# Side-chain recognition between a minibinder and a winged helix-turn-helix regulator

The target is a bacterial winged helix-turn-helix transcriptional regulator.

Target sequence: MSSVPRPCVCTTVRRASRILARAFDACLESAGLNVTQLAVLRAIQRHPGEPLSRVAQDLCMDRTSLYRAVTPMQRDGWVRVSTGADARSRAAKLTSRGCHVLEAADPTWGRLQTDIVERFGRDKWALLIAELERLAACTELSTSA

Starting binder sequence: SKMTLEEAKAKMKAEFEAAAKKYKDPEKFADAMWNIFLKYLEILMNQAENEEDEEAIKQFMQYYEELSDQFLDDFDNQ

In silico complex, binder last:
């Protein structure tokens, strides 16, 4: 009771996320996108025609961050956003150009992804991913009691 | 010159009013409002230089949500 566990889990994960994002953004620049845009395009590809709110939820992004990412992608013709199930919902689909952007970005992303995982250790990487999911779940009061 | 938050809100509202007269299909009207919103959102995003500008963007997004709901309510009642 006299000591709080350190370091802060939130700060530690955020710092690692920012360092990785910087590396992937630099790598993806030649493909004309950043790692956030790649994640959004992949989320839309997995669930075509799903509401933008579901895409935001899937990626754990707030609405502001999602709209910022979508704006240039719709302008550039990568994503089509239109009325979903009713006039008050927005649904997203990839265009053929968006699919081409994803396809072109995949090998570039894959080279850096593979290099990082090999340097870190494949088994350690698999364990880390599982533990990060477990750590995130610890924030849910109804499940972590 | 730099577009203010109030100028962006006013211009978007005026274009929503014009679109409401043009479209009879609520889905097409909603699509038009989304595209008008993105036009002004991109202007605000491109000019943003500081925290005040970022706050204006957040307020603009919230205004879009409220305004578009109001226009759709009015559309449904006609």
């Amino acid at each position: 009771m006299s000591s709080v566990p350190r370091p802060c889990v939130c700060t530690t994960v955020r710092r690692a996320s920012r360092i990785l994002a910087r590396a992937f953004d630099a790598c993806l620049e030649s493909a004309g996108l950043n790692v956030t845009q790649l994640a959004v395009l992949r989320a839309i590809q997995r669930h075509p025609g799903e509401p933008l709110s579901r895409v935001a939820q899937d990626l754990c992004m707030d609405r502001t961050s999602l709209y910022r990412a979508v704006t240039p992608m719709q302008r550039d013709g990568w994503v089509r956003v239109s009325t979903g199930a009713d006039a008050r919902s927005r649904a997203a689909k990839l265009t053929s150009r968006g699919c081409h952007v994803l396809e072109a970005a995949d090998p570039t992303w894959g080279r850096l992804q593979t290099d990082i995982v090999e340097r870190f250790g494949r088994d350690k990487w698999a364990l880390l991913i599982a533990e990060l999911e477990r750590l995130a779940a610890c924030t849910e009061l109804s499940t972590s009691a | 010159s730099k577009m203010t938050l109030e100028e962006a809100k006013a211009k978007m509202k005026a274009e929503f009013e014009a679109a409401a007269k043009k479209y009879k299909d609520p889905e097409k009207f909603a699509d038009a409002m989304w595209n008008i919103f993105l036009k002004y959102l991109e202007i605000l995003m491109n000019q943003a230089e500081n925290e005040e500008d970022e706050e204006a963007i957040k307020q603009f997004m919230q205004y879009y949500e409220e305004l578009s709901d109001q226009f759709l309510d009015d559309f449904d009642n006609q």

All structures, and all judgments of whether a mutation raises, lowers or preserves binding, are computed rather than measured.

## L38->E/E54->Q/I57->M

In the starting binder, the first baseline, L38 on helix 2 lies against target T71 and Q74. On helix 3, E54 forms a salt bridge with target R68, which binder I57 also contacts. The predicted effect of the three mutations is reduced binding, so the baseline stands.

E38 hydrogen-bonds to target T71, Q54 offers target R68 only a hydrogen bond, and M57 scarcely reaches it. A looser hold on this arginine may contribute, but no mutation can be singled out.

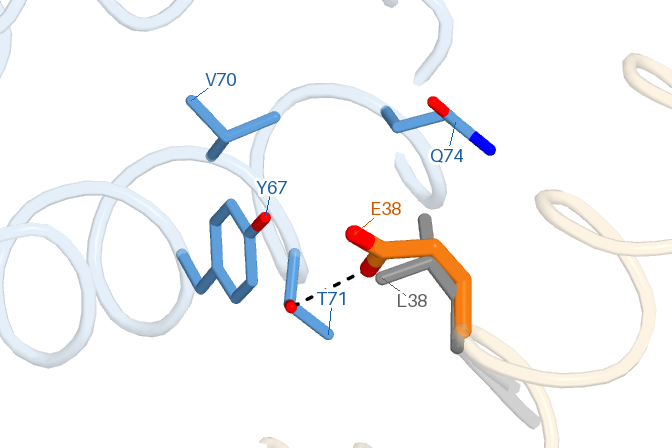
L38->E beside target Y67, V70, T71 and Q74, with the old side chain gray, the new orange and target residues blue. Each close-up shows one of several predicted models, with close polar atoms joined by dashes; some don't hold up in repeat predictions, and the text doesn't count them.

## E54->I/Y64->I/D69->A

On helix 3, binder E54 and D69 pair with target R68 and R88 respectively, while Y64 grazes target R90. For this variant, the computed result is a large loss of binding. No reliable bound arrangement emerges. Removing both carboxylates is a plausible cause, though Y64->I may share responsibility.

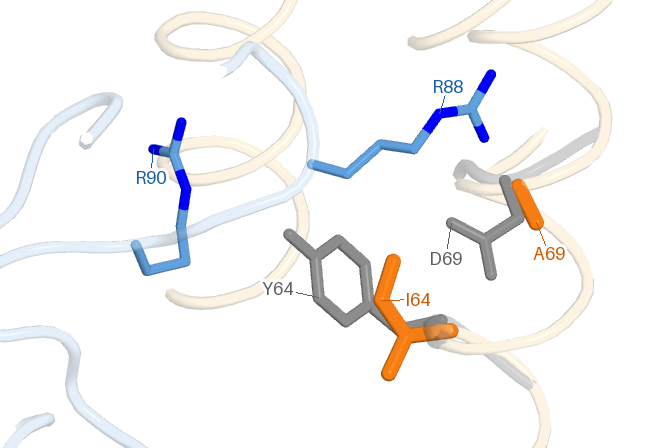
D69->A and Y64->I laid onto the earlier pose, with target R88 and R90.

## K58->I

Binder K58, on helix 3, only brushes target T64. K58->I yields a binder expected to grip about as firmly as the baseline, and is not kept. Isoleucine makes the same marginal contact, suggesting that this position contributes little.

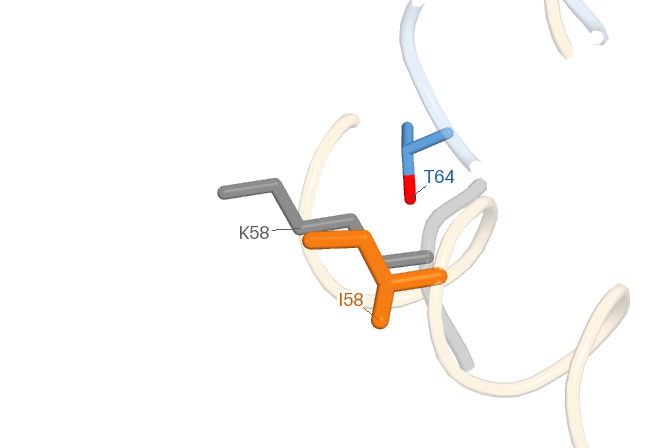
K58->I beside target T64.

## D69->W

Binder D69 holds target R88 through a salt bridge and a backbone hydrogen bond. Predicted binding after D69->W is far weaker. Tryptophan makes neither interaction and lies against target R68 instead. Its bulky, neutral ring apparently cannot replace the charge pair.

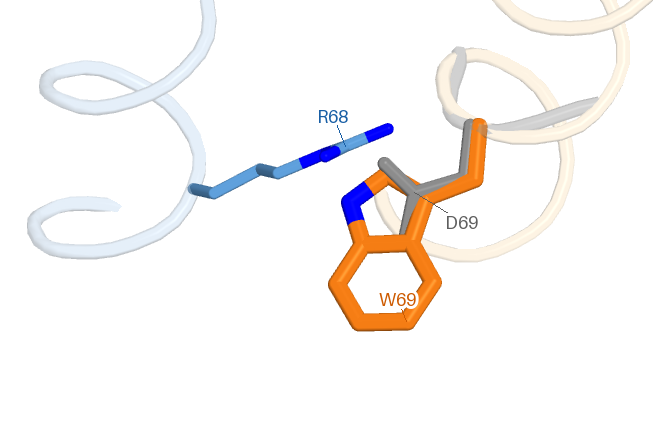
D69->W near target R68, with the old binder laid onto the new pose.

## D69->L

Leucine, closer in size to aspartate, replaces the same partner of target R88. Per the model, binding moves sharply downward. The binder docks differently, with L69 against target R68. Since both nonpolar replacements fare badly, the missing carboxylate is a likelier cause than size.

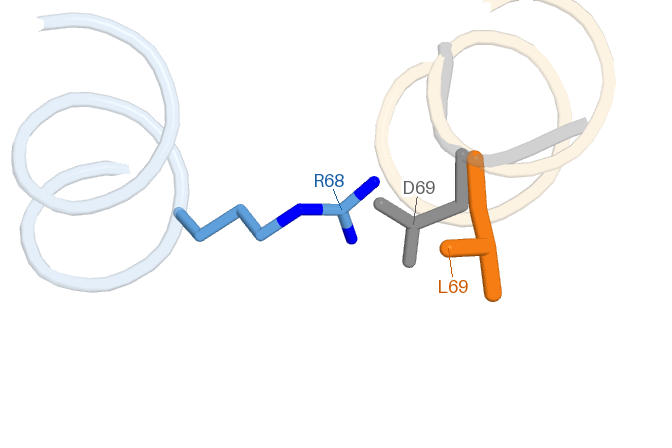
D69->L near target R68, with the old binder laid onto the new pose.

## E65->R

Binder E65, on helix 3, forms a salt bridge with target R63 and a hydrogen bond with target Y67. E65->R amounts to a large predicted loss for binding. The variant cannot be placed with confidence, probably because the mutation turns attraction to target R63 into repulsion.

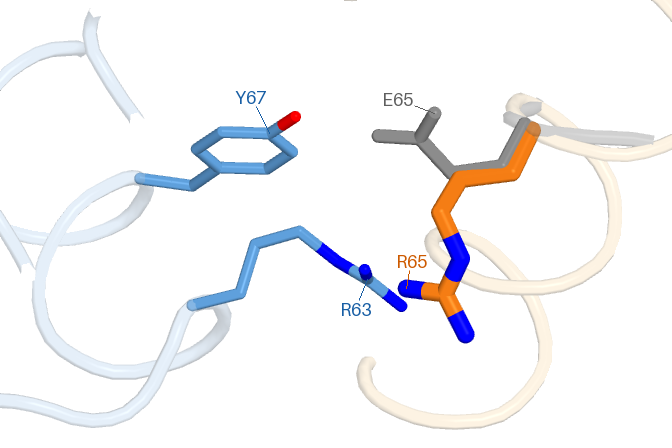
E65->R laid onto the earlier pose, with target R63 and Y67.

## N35->L/Y64->F/E65->L

Binder N35, on helix 2, hydrogen-bonds to target Q74, Y64 skims target R90, and E65 engages target R63 and Y67. Judged against the baseline, the modelled effect on binding is a reduction.

The binder shifts, placing L35 on target R90, F64 on target T71, and L65 on target R68, T71 and P72. The lost polar groups may have helped set its orientation, though their separate roles are unresolved.

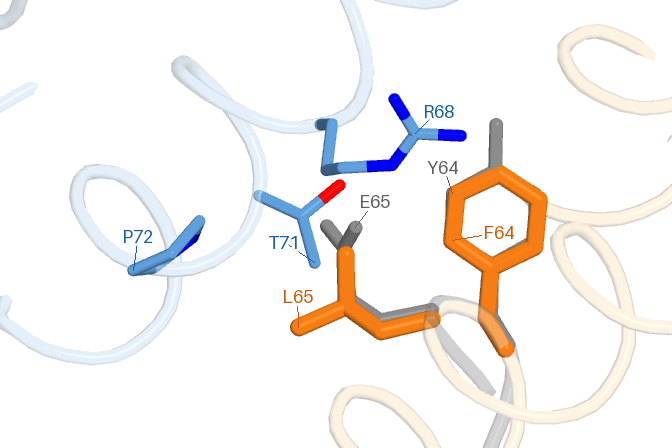
E65->L and Y64->F near target R68, T71 and P72, with the old binder laid onto the new pose.

## P26->K

Binder P26, early in helix 2, hardly contacts target A87. When P26->K is examined, the result is a predicted gain in binding, and this variant becomes the baseline.

Lysine rests against target A87, although its charge approaches the similarly positive target R88. The added packing presumably outweighs the repulsion.

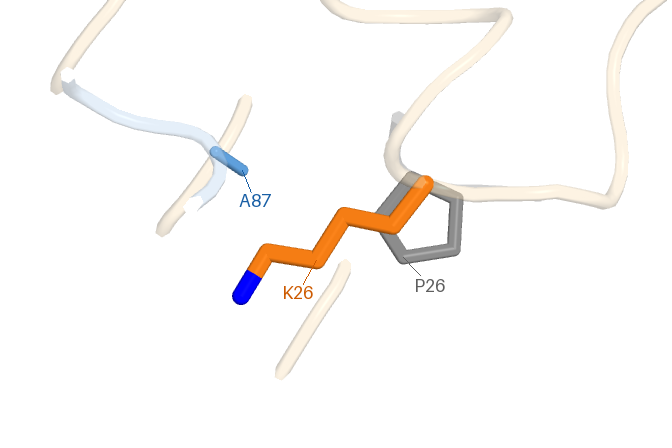
P26->K beside target A87.

## W34->D

Binder W34, on helix 2, nestles among target L52, Y67, V81 and R90 and hydrogen-bonds to target Q74. W34->D yields a binder predicted to grip far less firmly. No dependable complex is found, likely because a short, charged side chain suits this largely nonpolar pocket poorly.

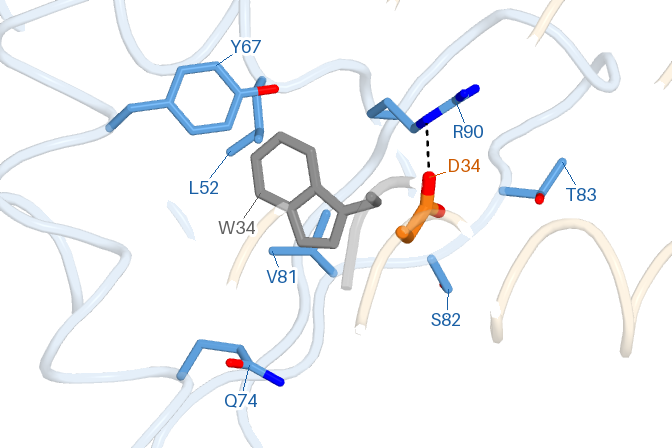
W34->D among target L52, Y67, Q74, V81 and R90.

## M45->H

Binder M45, late in helix 2, leans on target R68 and T71. Computed binding after M45->H is weaker. Histidine loses target T71 but touches and hydrogen-bonds to target R68. These contacts do not clearly explain the decline; the rigid ring may fit awkwardly.

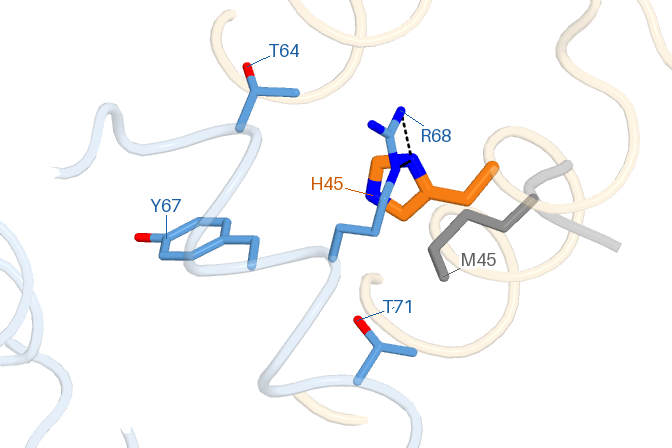
M45->H beside target T64, Y67, R68 and T71.

## E27->K

Binder E27, on helix 2, touches target T83 and makes a backbone hydrogen bond to it. Per the model, binding after E27->K moves neither clearly up nor down, and the baseline stays.

Lysine preserves both contacts, which seem indifferent to charge. Binder A30 shifts from target A87 to T83, and binder D31 loses its salt bridge to target R90 without evident net cost.

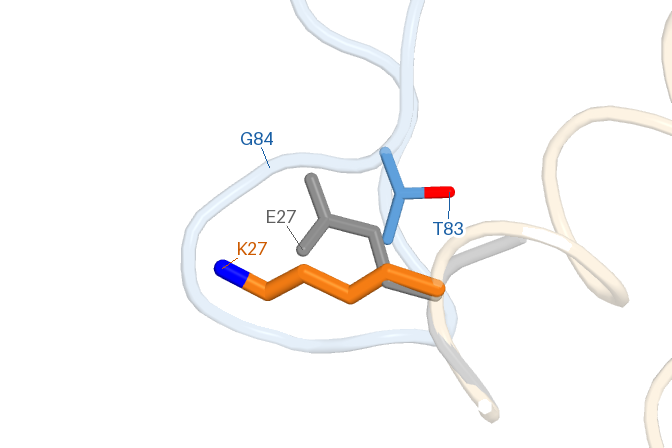
E27->K beside target T83 and G84.

## W34->M

Methionine replaces the binder tryptophan that spans target L52, Y67, Q74, V81 and R90. On the computed evidence, W34->M is a loss for binding.

M34 reaches only target V81 and R90. Binder L38 and L41 pick up contacts with target Y67, but binder E27 leaves target T83 and the salt bridge from D31 to target R90 disappears. Methionine appears to fill the pocket only partly.

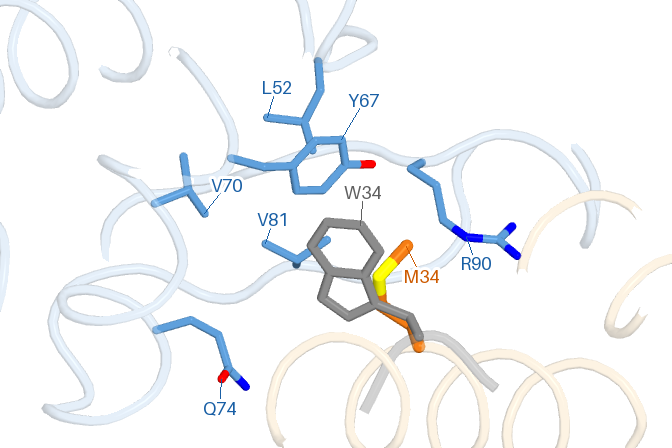
W34->M among target L52, Y67, V70, Q74, V81 and R90.

## M45->T

Threonine replaces binder M45, the neighbor of target R68 and T71. The predicted effect on binding is an improvement, and M45->T joins P26->K in the baseline.

T45 touches and hydrogen-bonds to target R68, while binder L41 gains contact with target Y67 and R68. Histidine also makes such a hydrogen bond, so the advantage more likely comes from a compact side chain letting L41 settle in.

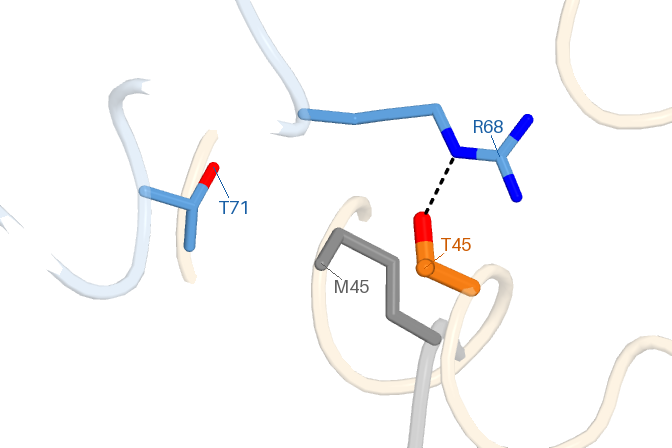
M45->T beside target R68 and T71.

## E27->W

Binder E27, which meets target T83 through packing and a backbone hydrogen bond, becomes tryptophan. The predicted result for binding is near parity with the baseline, and the mutation is set aside.

W27 retains those contacts and hydrogen-bonds to the backbone of target G84. Binder A30 and D31 gain backbone hydrogen bonds, but D31 loses its salt bridge to target R90. The changes may cancel.

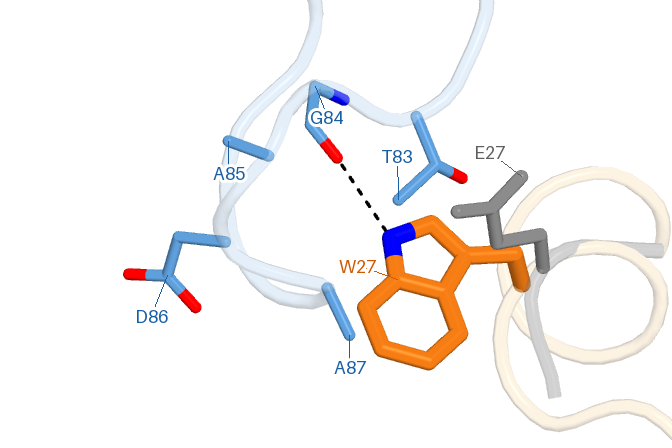
E27->W beside target T83 through A87.

## W34->G

Glycine removes the binder side chain that occupies the pocket around target L52, Y67 and V81. W34->G yields a binder expected to hold far less firmly, with no trustworthy docked structure. The milder loss with methionine suggests that nonpolar bulk matters here.

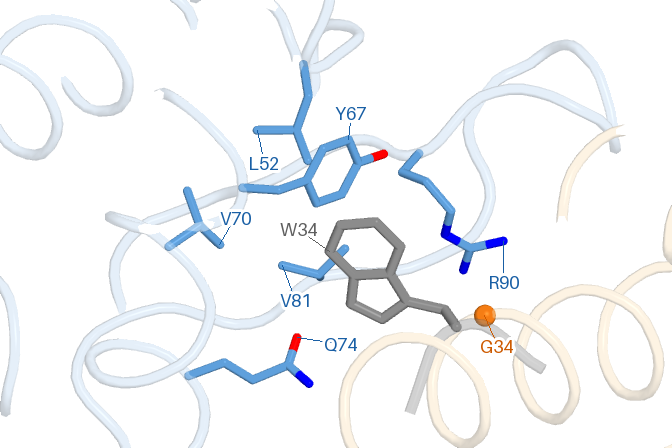
W34->G among target L52, Y67, V70, Q74, V81 and R90.

## L72->V

Binder L72, on helix 3, covers target loop residues A87 and R88. Predicted binding after L72->V is about the same, so leucine stays. Valine reaches both residues, so a smaller nonpolar group seems sufficient. Binder D69 gains packing against target R88, and the charge of binder K26 is no longer near that arginine.

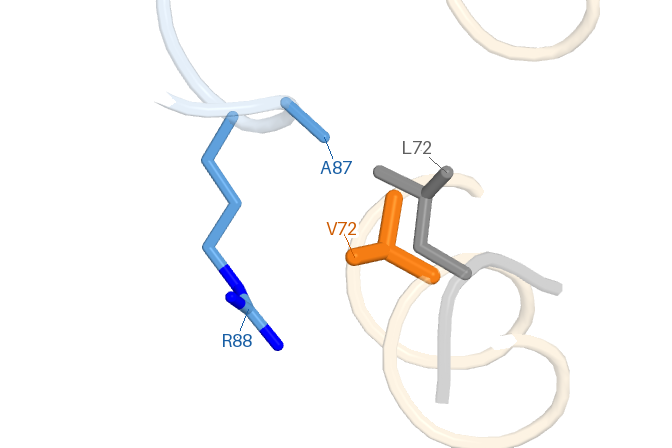
L72->V beside target A87 and R88.

## L38->M/M61->T/E65->D

In the baseline, binder L38 touches target T71 and Q74, M61 on helix 3 contacts target R63, T64 and Y67, and E65 pairs with target R63. Per the model, binding after these mutations moves upward, and all three are kept.

M38 lies on target V70 and T71, T61 retains target T64 and Y67, and D65 preserves the salt bridge. Binder L41 also reaches target T71. The helices may fit together more closely, but no single mutation can be credited.

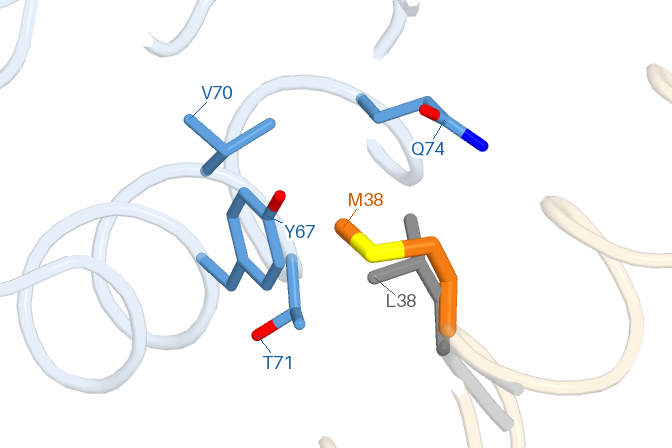
L38->M beside target Y67, V70, T71 and Q74.

## What the predictions favor

The best design carries P26->K/L38->M/M45->T/M61->T/E65->D. It is predicted to bind far better than the start, and its interface is modelled with confidence.

Final binder sequence: SKMTLEEAKAKMKAEFEAAAKKYKDKEKFADAMWNIFMKYLEILTNQAENEEDEEAIKQFTQYYDELSDQFLDDFDNQ

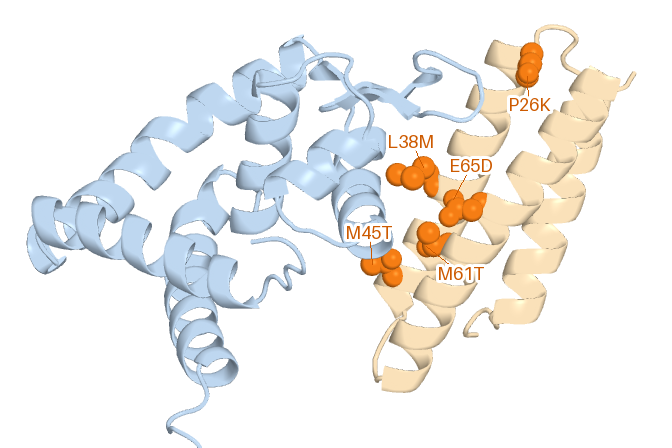
The final complex, with the target pale blue, the binder pale orange and side chains that differ from the start as orange spheres.

The predictions favor tryptophan at binder position 34, filling the pocket of target L52, Y67, V81 and R90. They also favor acidic binder residues facing the target's arginines, most clearly at 69 opposite R88 and at 65 opposite R63. Binder D31, E42, E54 and D73 make further salt bridges, none tested alone.

Against the target helix bearing Y67, R68 and T71, the preferred binder has a compact threonine at 45 and nonpolar side chains at 38 and 41. Lysine is favored over proline at 26, while 27, 58 and 72 tolerate the replacements tried. The changes to avoid are shrinking W34, placing histidine at 45, reversing the charge at 65 and making 69 nonpolar.